# Designing a minibinder for a tail fiber assembly protein

This site on a tail fiber assembly protein from Enterobacterales mixes hydrophobic side chains with acidic residues and exposed backbone. A binder must cover the greasy surface while offering partners to the polar groups it shields from water. All structures and effects here come from computational prediction, with nothing measured.

Target sequence: MEQYYYSTSKNLLFPGSLFSDYNDVGMWPDDAKPVSDEIYQEFGSTPAPAGKIMVTGDDGLPAWGDQPAPTQDELIANAESKKSSLLAAAAAAIAPLQDAVDLDIATDEETALQTAWKKYRVLLNRVDTSVAPDIEWPETPE

Starting 63-residue binder: SLSEEEKEEKKEVLEAAEELYNKLKNGGDEETIKEYEELAKEHPDLPVNIEGAQAIIEELKKQ

In silico complex, binder last:
């Protein structure tokens, strides 16, 4: 087993040490071929340079290519993901503040913060992701 | 000697790790790093904690 491999079908690099675990479940790629330590260092253990993604080069080895511009559908999906994540964060922030209010032990600061988060959540729910990337996101409470 | 259920779970974990590694490599964000670290913590007996992924995470945290 060589130290590192590259699969063009998956466009991924694999340490040879993973063979047993991958093979047990039929996931080791049939087209895996050995690559140098330098190739693994550049493409397997270093993040892509700004504006680049890893692609299969003409020689069948990894190379850096230009990141394609996102499509409108991708921009909308990214915005929907952001909205969902922000709604989850708002719910998590509100829950302990609501507990304090429910128990009548909330400080004035906690009550004000809860109101800010609830207002934020109302505005966030109203965000129209179909106009991505031209979206006005409400400001997250501090 | 793994059961079919155990093979399916292992496959799902490895697929998730592979997807997260690809995201980290192509400009992962803080959420991706957290998802990777949680997956590795949940499955300490599987090769989720890939040497390359840890190196990428270290570099991303410097940015």

The binder engages mainly through helices 1 and 3. Residues belong to the binder unless labelled as the target's. Each trial is compared with the baseline, the best design so far.

## Trial 1: N22Q/N26Y

Problem: Describe the change in predicted affinity resulting from N22Q/N26Y.

Solution: Predicted affinity rises. On helix 1, Y26 keeps asparagine's contact with target I53, adds target A48 and hydrogen-bonds to the target M54 backbone. Position 22 still only grazes target L12. Tyrosine's ring and hydroxyl plausibly suit this mixed surface, though neither substitution is tested alone. Both enter the baseline.

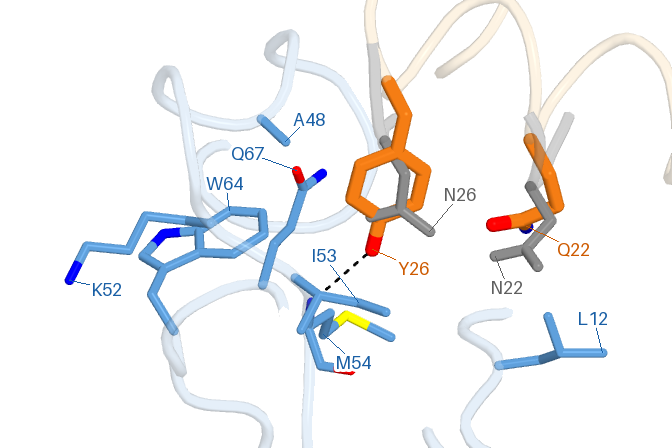
N26Y and N22Q near target L12, A48, I53 and M54, with old side chains gray, new ones orange and target residues blue. Here and below, any dashes link polar atoms that lie close in one sampled model; the text follows the consensus of the predictions, so the two can differ.

## Trial 2: K10N/Y21L

Problem: Comment on whether K10N/Y21L favours or disfavours predicted binding.

Solution: It strongly disfavours predicted binding. On helix 1, neutral N10 loses lysine's salt bridges to target D21 and D24. L21 meets target L12 but cannot replace tyrosine's hydrogen bond to the target G44 backbone. The binder shifts, and either loss could be responsible.

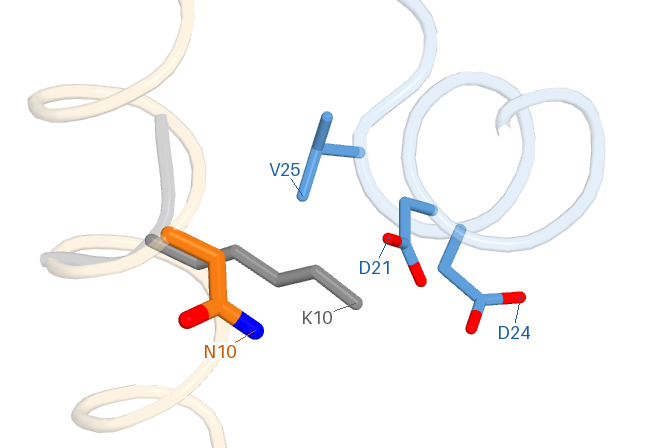
K10N beside target D21, D24 and V25.

## Trial 3: Y21Q/G52T

Problem: Does Y21Q/G52T weaken the modelled interaction?

Solution: Yes, the modelled interaction weakens greatly. Q21 trades the bond to target G44 for contact with target L12, and T52 on helix 3 loses glycine's backbone hydrogen bond to target Y40. Losing an attachment on each helix may explain why the binder repositions.

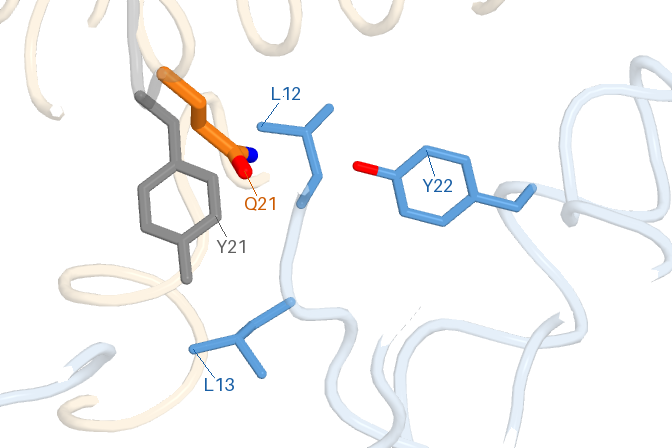
Y21Q near target L12, L13 and Y22, with the old binder overlaid on the new pose.

## Trial 4: K11E/Y26W

Problem: Is K11E/Y26W worth synthesizing for tighter binding?

Solution: No, it is predicted to bind worse. Position 11 still touches target V25 and M27 despite its reversed charge. W26 lies against target I53 and M54 but lacks tyrosine's backbone hydrogen bond, suggesting that a larger ring cannot replace the hydroxyl.

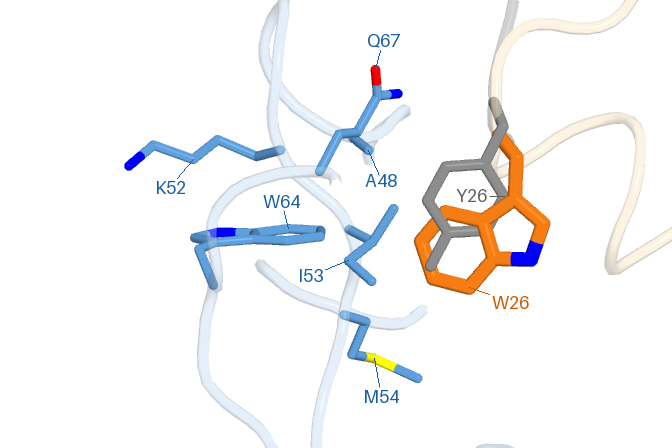
Y26W near target A48, I53 and M54.

## Trial 5: L14I/A55I

Problem: Describe how predicted affinity responds to L14I/A55I.

Solution: Predicted affinity holds about steady. Position 14 on helix 1 still meets target Y22 and M27, and position 55 on helix 3 still meets target S45. Both appear to tolerate isoleucine, but neither substitution is kept.

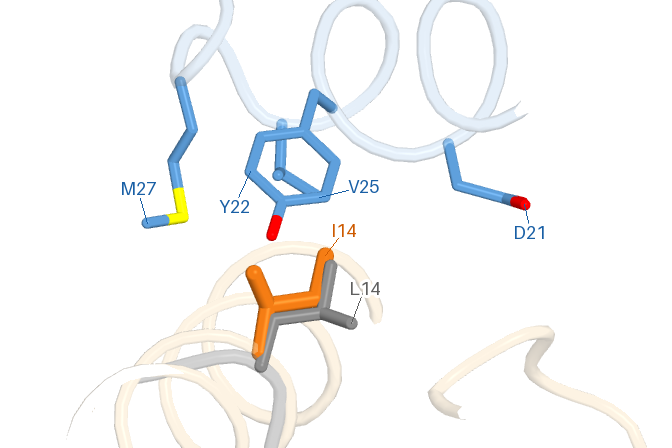
L14I beside target Y22 and M27.

## Trial 6: E51N/G52N

Problem: Comment on whether E51N/G52N favours or disfavours modelled binding.

Solution: It disfavours modelled binding. N51 exchanges glutamate's hydrogen bond to target Y4 for bonds to target Y40 and the target L13 backbone. N52 loses glycine's backbone bond to target Y40, and A55 leaves target S45. A side chain at 52 may hinder close approach.

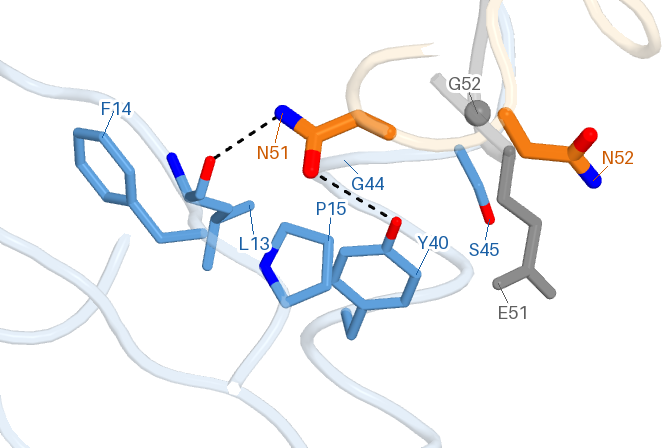
E51N/G52N near target L13, Y40 and S45, with the old binder overlaid on the new pose.

## Trial 7: L14I/Y26F

Problem: Does L14I/Y26F weaken the predicted interaction?

Solution: Yes, the predicted interaction weakens. I14 keeps leucine's partners. F26 touches target I53 and M54 but, lacking a hydroxyl, loses the backbone hydrogen bond. Since L14I appears tolerated in trial 5, that loss is the likelier cause.

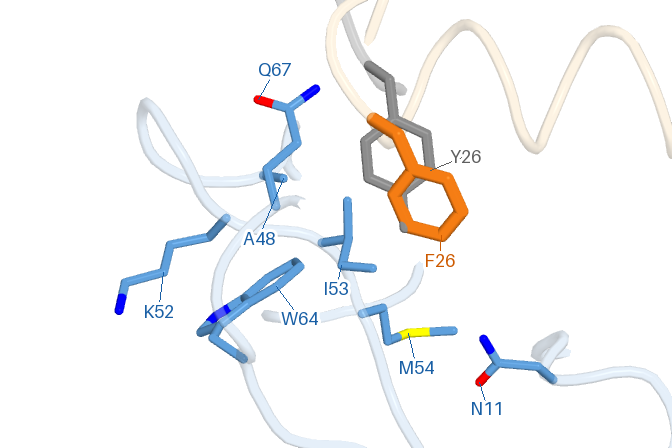
Y26F near target A48, I53 and M54.

## Trial 8: L14F/K25W

Problem: If tighter binding is the goal, is L14F/K25W worth making?

Solution: No, weaker binding is expected. F14 adds contacts with target D21 and V25. W25 keeps lysine's hydrogen bonds and spreads across target L12, L13, F43, P47 and M54. However, K10 loses both salt bridges to the target's aspartates, which may outweigh the added packing.

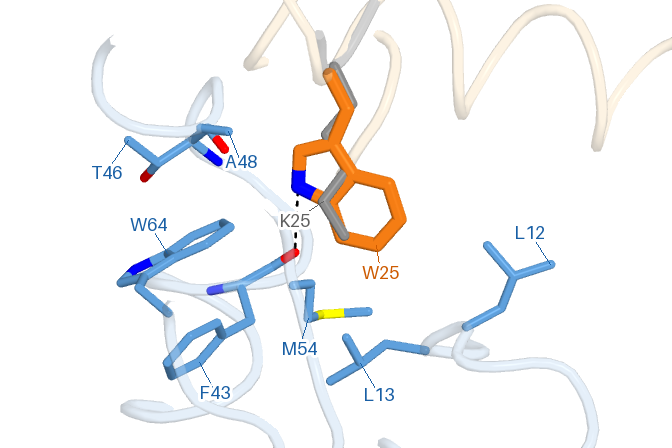
K25W among target L12, L13, F43 and M54.

## Trial 9: Y21V/I56R

Problem: Describe the effect of Y21V/I56R on predicted affinity.

Solution: Predicted affinity falls sharply. V21 loses the hydrogen bond to target G44. Whereas I56 on helix 3 rests on target S45, T46 and P47, the long, charged arginine finds no stable partner. The binder shifts, perhaps because both helices lose their footing.

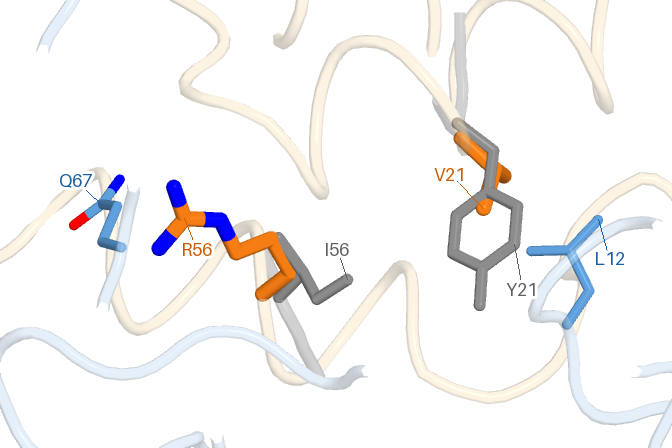
I56R and Y21V with target L12 and Q67, the old binder overlaid on the new pose.

## Trial 10: L14I/P47L

Problem: Comment on whether L14I/P47L favours or disfavours predicted binding.

Solution: It disfavours predicted binding. I14 again keeps its partners. The binder's loop residue P47 rests against target L18 and D21, whereas leucine only brushes target L18. Proline's rigid ring may hold this loop in place.

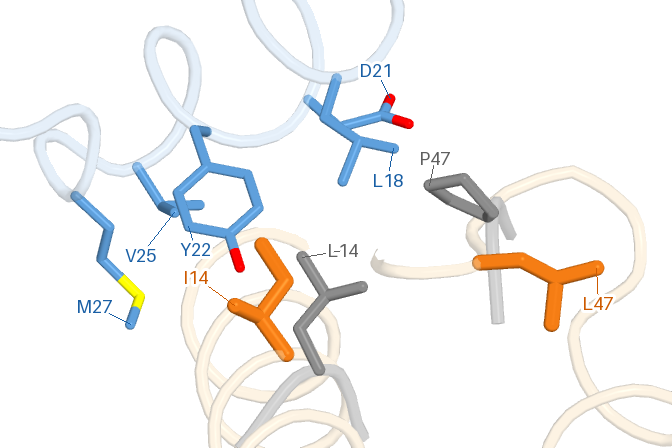
L14I/P47L near target L18, D21, Y22 and M27.

## Trial 11: E18D/I56A

Problem: Does E18D/I56A weaken the computed interaction?

Solution: Yes, the computed interaction weakens greatly. On helix 1, D18 firms up glutamate's marginal contacts with target L12 and Y22, hydrogen-bonding to the latter. A56, however, scarcely reaches target S45 and P47, suggesting that this position needs more hydrophobic bulk.

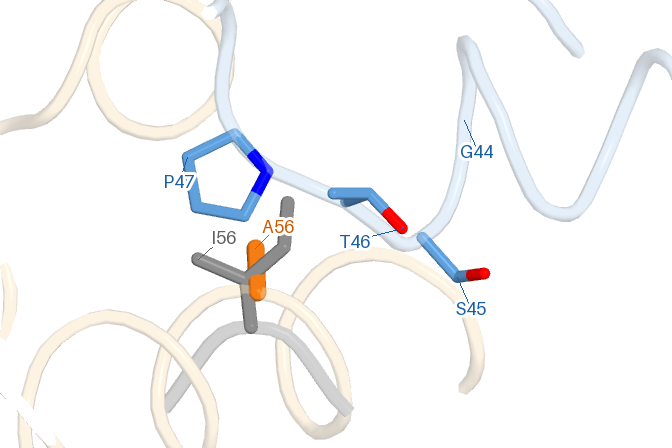
I56A beside target S45, T46 and P47.

## Trial 12: G27E/E59F

Problem: Is G27E/E59F worth synthesizing for tighter binding?

Solution: Yes, likely so, as predicted binding improves. Loop position 27 has no lasting target contact before or after. On helix 3, F59 replaces a charged side chain against target P47. Aromatic rings generally pair well with proline, though E27 could contribute indirectly. Both substitutions join the baseline.

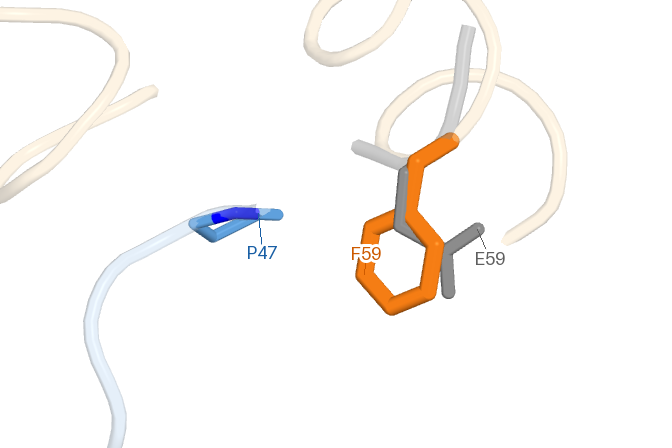
E59F beside target P47.

## Trial 13: K7L/E18D

Problem: Describe the change in predicted affinity resulting from K7L/E18D.

Solution: Predicted affinity falls. Position 7 on helix 1 still skims target D24 and V25, and D18 keeps the hydrogen bond that E18 now makes to target Y22. Y21 and K25 lose their packing against target G44, but the substituted residues' contacts offer no explanation.

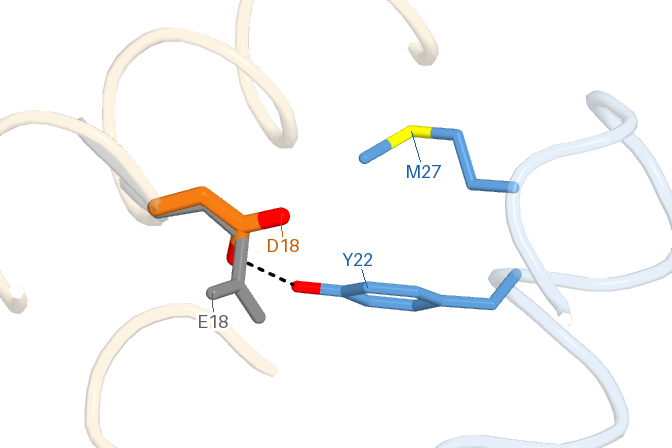
E18D near target Y22 and M27.

## Trial 14: I56V/F59V

Problem: Comment on whether I56V/F59V favours or disfavours modelled binding.

Solution: It disfavours modelled binding. V56 still touches target S45, T46 and P47, and V59 still touches target P47. With partners unchanged, the smaller side chains presumably bury less surface.

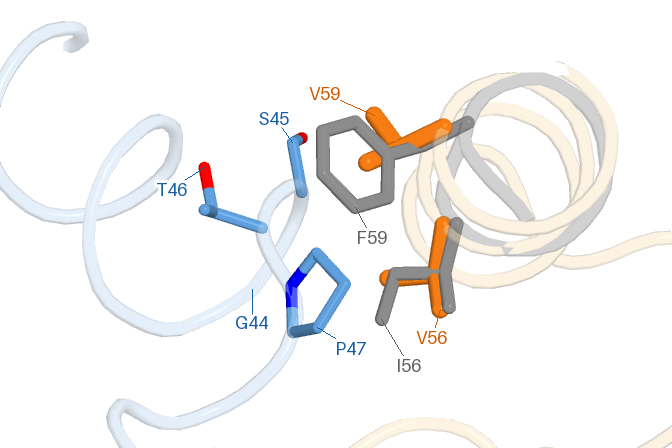
I56V/F59V beside target S45, T46 and P47.

## Trial 15: E15M/I50Y

Problem: Does E15M/I50Y weaken the predicted interaction?

Solution: Yes, the predicted interaction weakens severely. M15 on helix 1 keeps glutamate's contact with target M27. Loop residue I50 lightly touches target L18, Y22 and Y40, whereas tyrosine presses on target L18 and hydrogen-bonds to target Y22. These gains do not explain the decline, though crowding is possible.

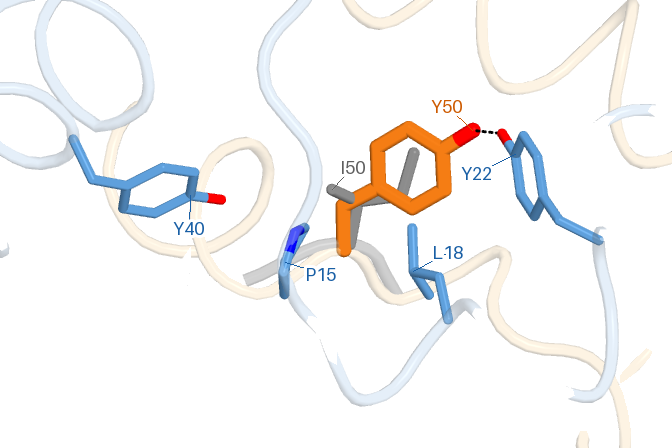
I50Y among target P15, L18, Y22 and Y40.

## Trial 16: Y26N/I50F

Problem: If tighter binding is the goal, is Y26N/I50F worth making?

Solution: No, it is expected to bind worse. N26 retains target I53 but gives up target A48 and the bond to target M54. F50 leans on target L18, as Y50 does in trial 15. Either the missing tyrosine or the bulkier loop could be responsible.

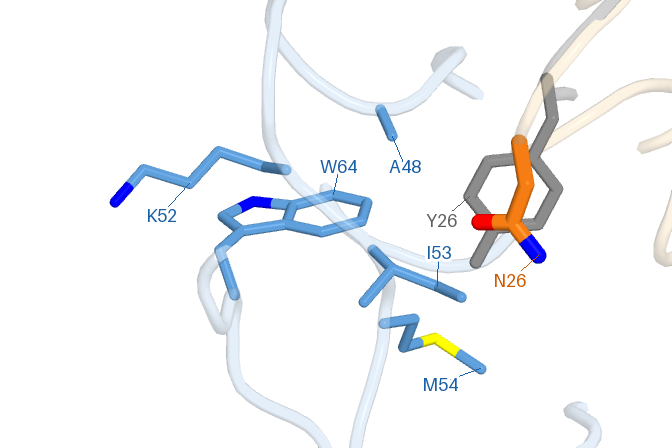
Y26N near target A48, I53 and M54.

## Trial 17: L14I/F59K

Problem: Describe how predicted affinity responds to L14I/F59K.

Solution: Predicted affinity falls. I14 retains target Y22 and M27. K59 still touches target P47 and adds hydrogen bonds to target S45 and T46. Such bonds compete with water and may not repay the loss of the ring.

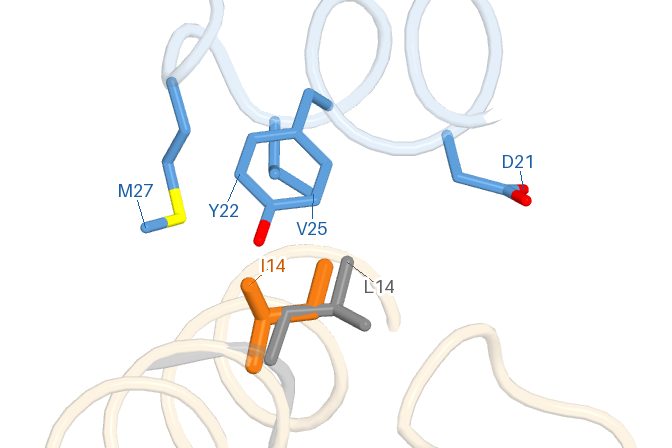
L14I near target D21, Y22, V25 and M27.

## Trial 18: K11Q/E18K

Problem: Comment on whether K11Q/E18K favours or disfavours predicted binding.

Solution: It disfavours predicted binding. Q11 keeps lysine's packing and adds a hydrogen bond to the target V25 backbone. K18 moves onto target L12, abandoning glutamate's bond to target Y22. That loss or the charge reversal may be the cost.

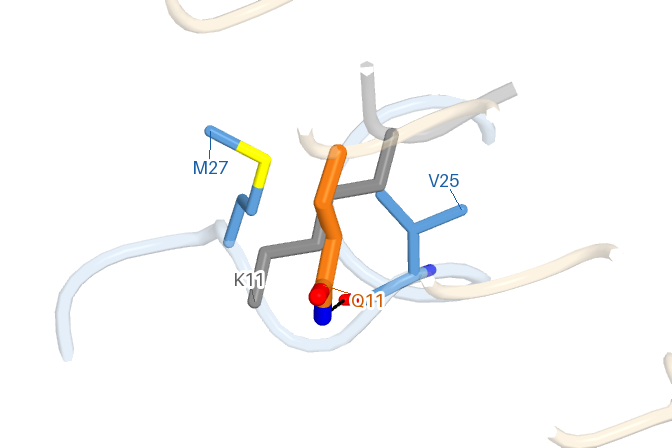
K11Q beside target V25 and M27.

## Trial 19: K10I/G52S

Problem: Does K10I/G52S weaken the modelled interaction?

Solution: Yes, the modelled interaction becomes far weaker. I10 retains target V25 but cannot form salt bridges with target D21 and D24. S52 bonds to target Y40 through its side chain instead of its backbone. Both changes echo earlier setbacks, and their effects cannot be separated.

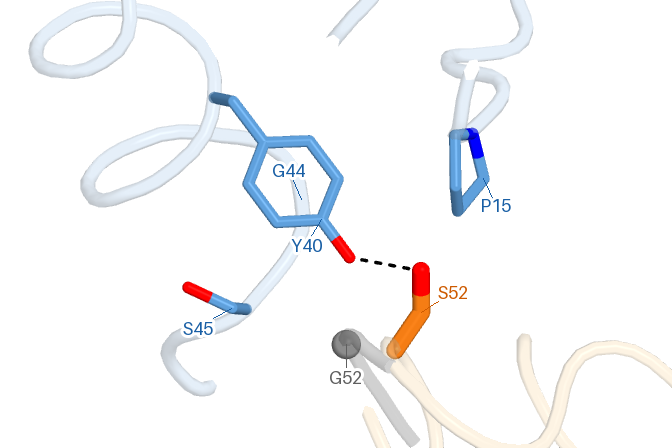
G52S near target Y40, G44 and S45.

## What this target wants

The best design comes from trial 12 and carries N22Q/N26Y/G27E/E59F. It is predicted to bind far better than the start, with a confidently modelled interface.

Final sequence: SLSEEEKEEKKEVLEAAEELYQKLKYEGDEETIKEYEELAKEHPDLPVNIEGAQAIIEFLKKQ

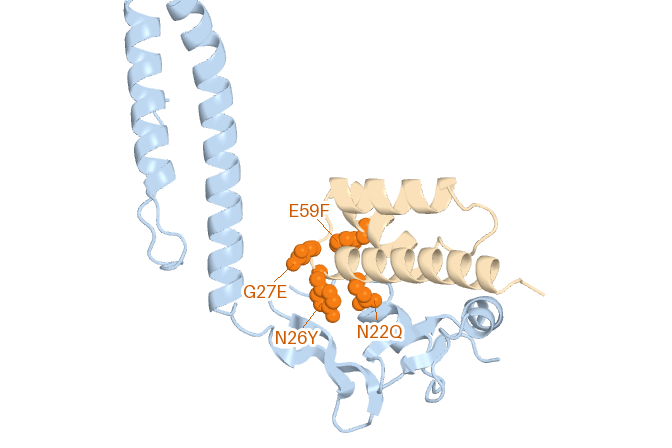
The final complex, with the target pale blue, the binder pale orange and side chains that differ from the start as orange spheres.

Because the substitutions come in pairs, individual preferences are inferences. On helix 1, the predictions favour a positive K10 beside target D21 and D24, leucine or isoleucine at 14, and glutamate at 18 facing target Y22. They also favour tyrosines at 21 and 26, which, along with K25, hydrogen-bond to the target backbone.

Elsewhere, they favour proline at 47, glycine at 52 beside target Y40, and substantial hydrophobic side chains, I56 and F59, over target P47.

They argue against removing the tyrosine hydroxyls, neutralizing position 10, placing aromatic rings at 50, enlarging 52, or putting small or charged residues at 56 and 59. Extra contacts alone do not ensure better predicted binding, especially when existing salt bridges or backbone hydrogen bonds are lost.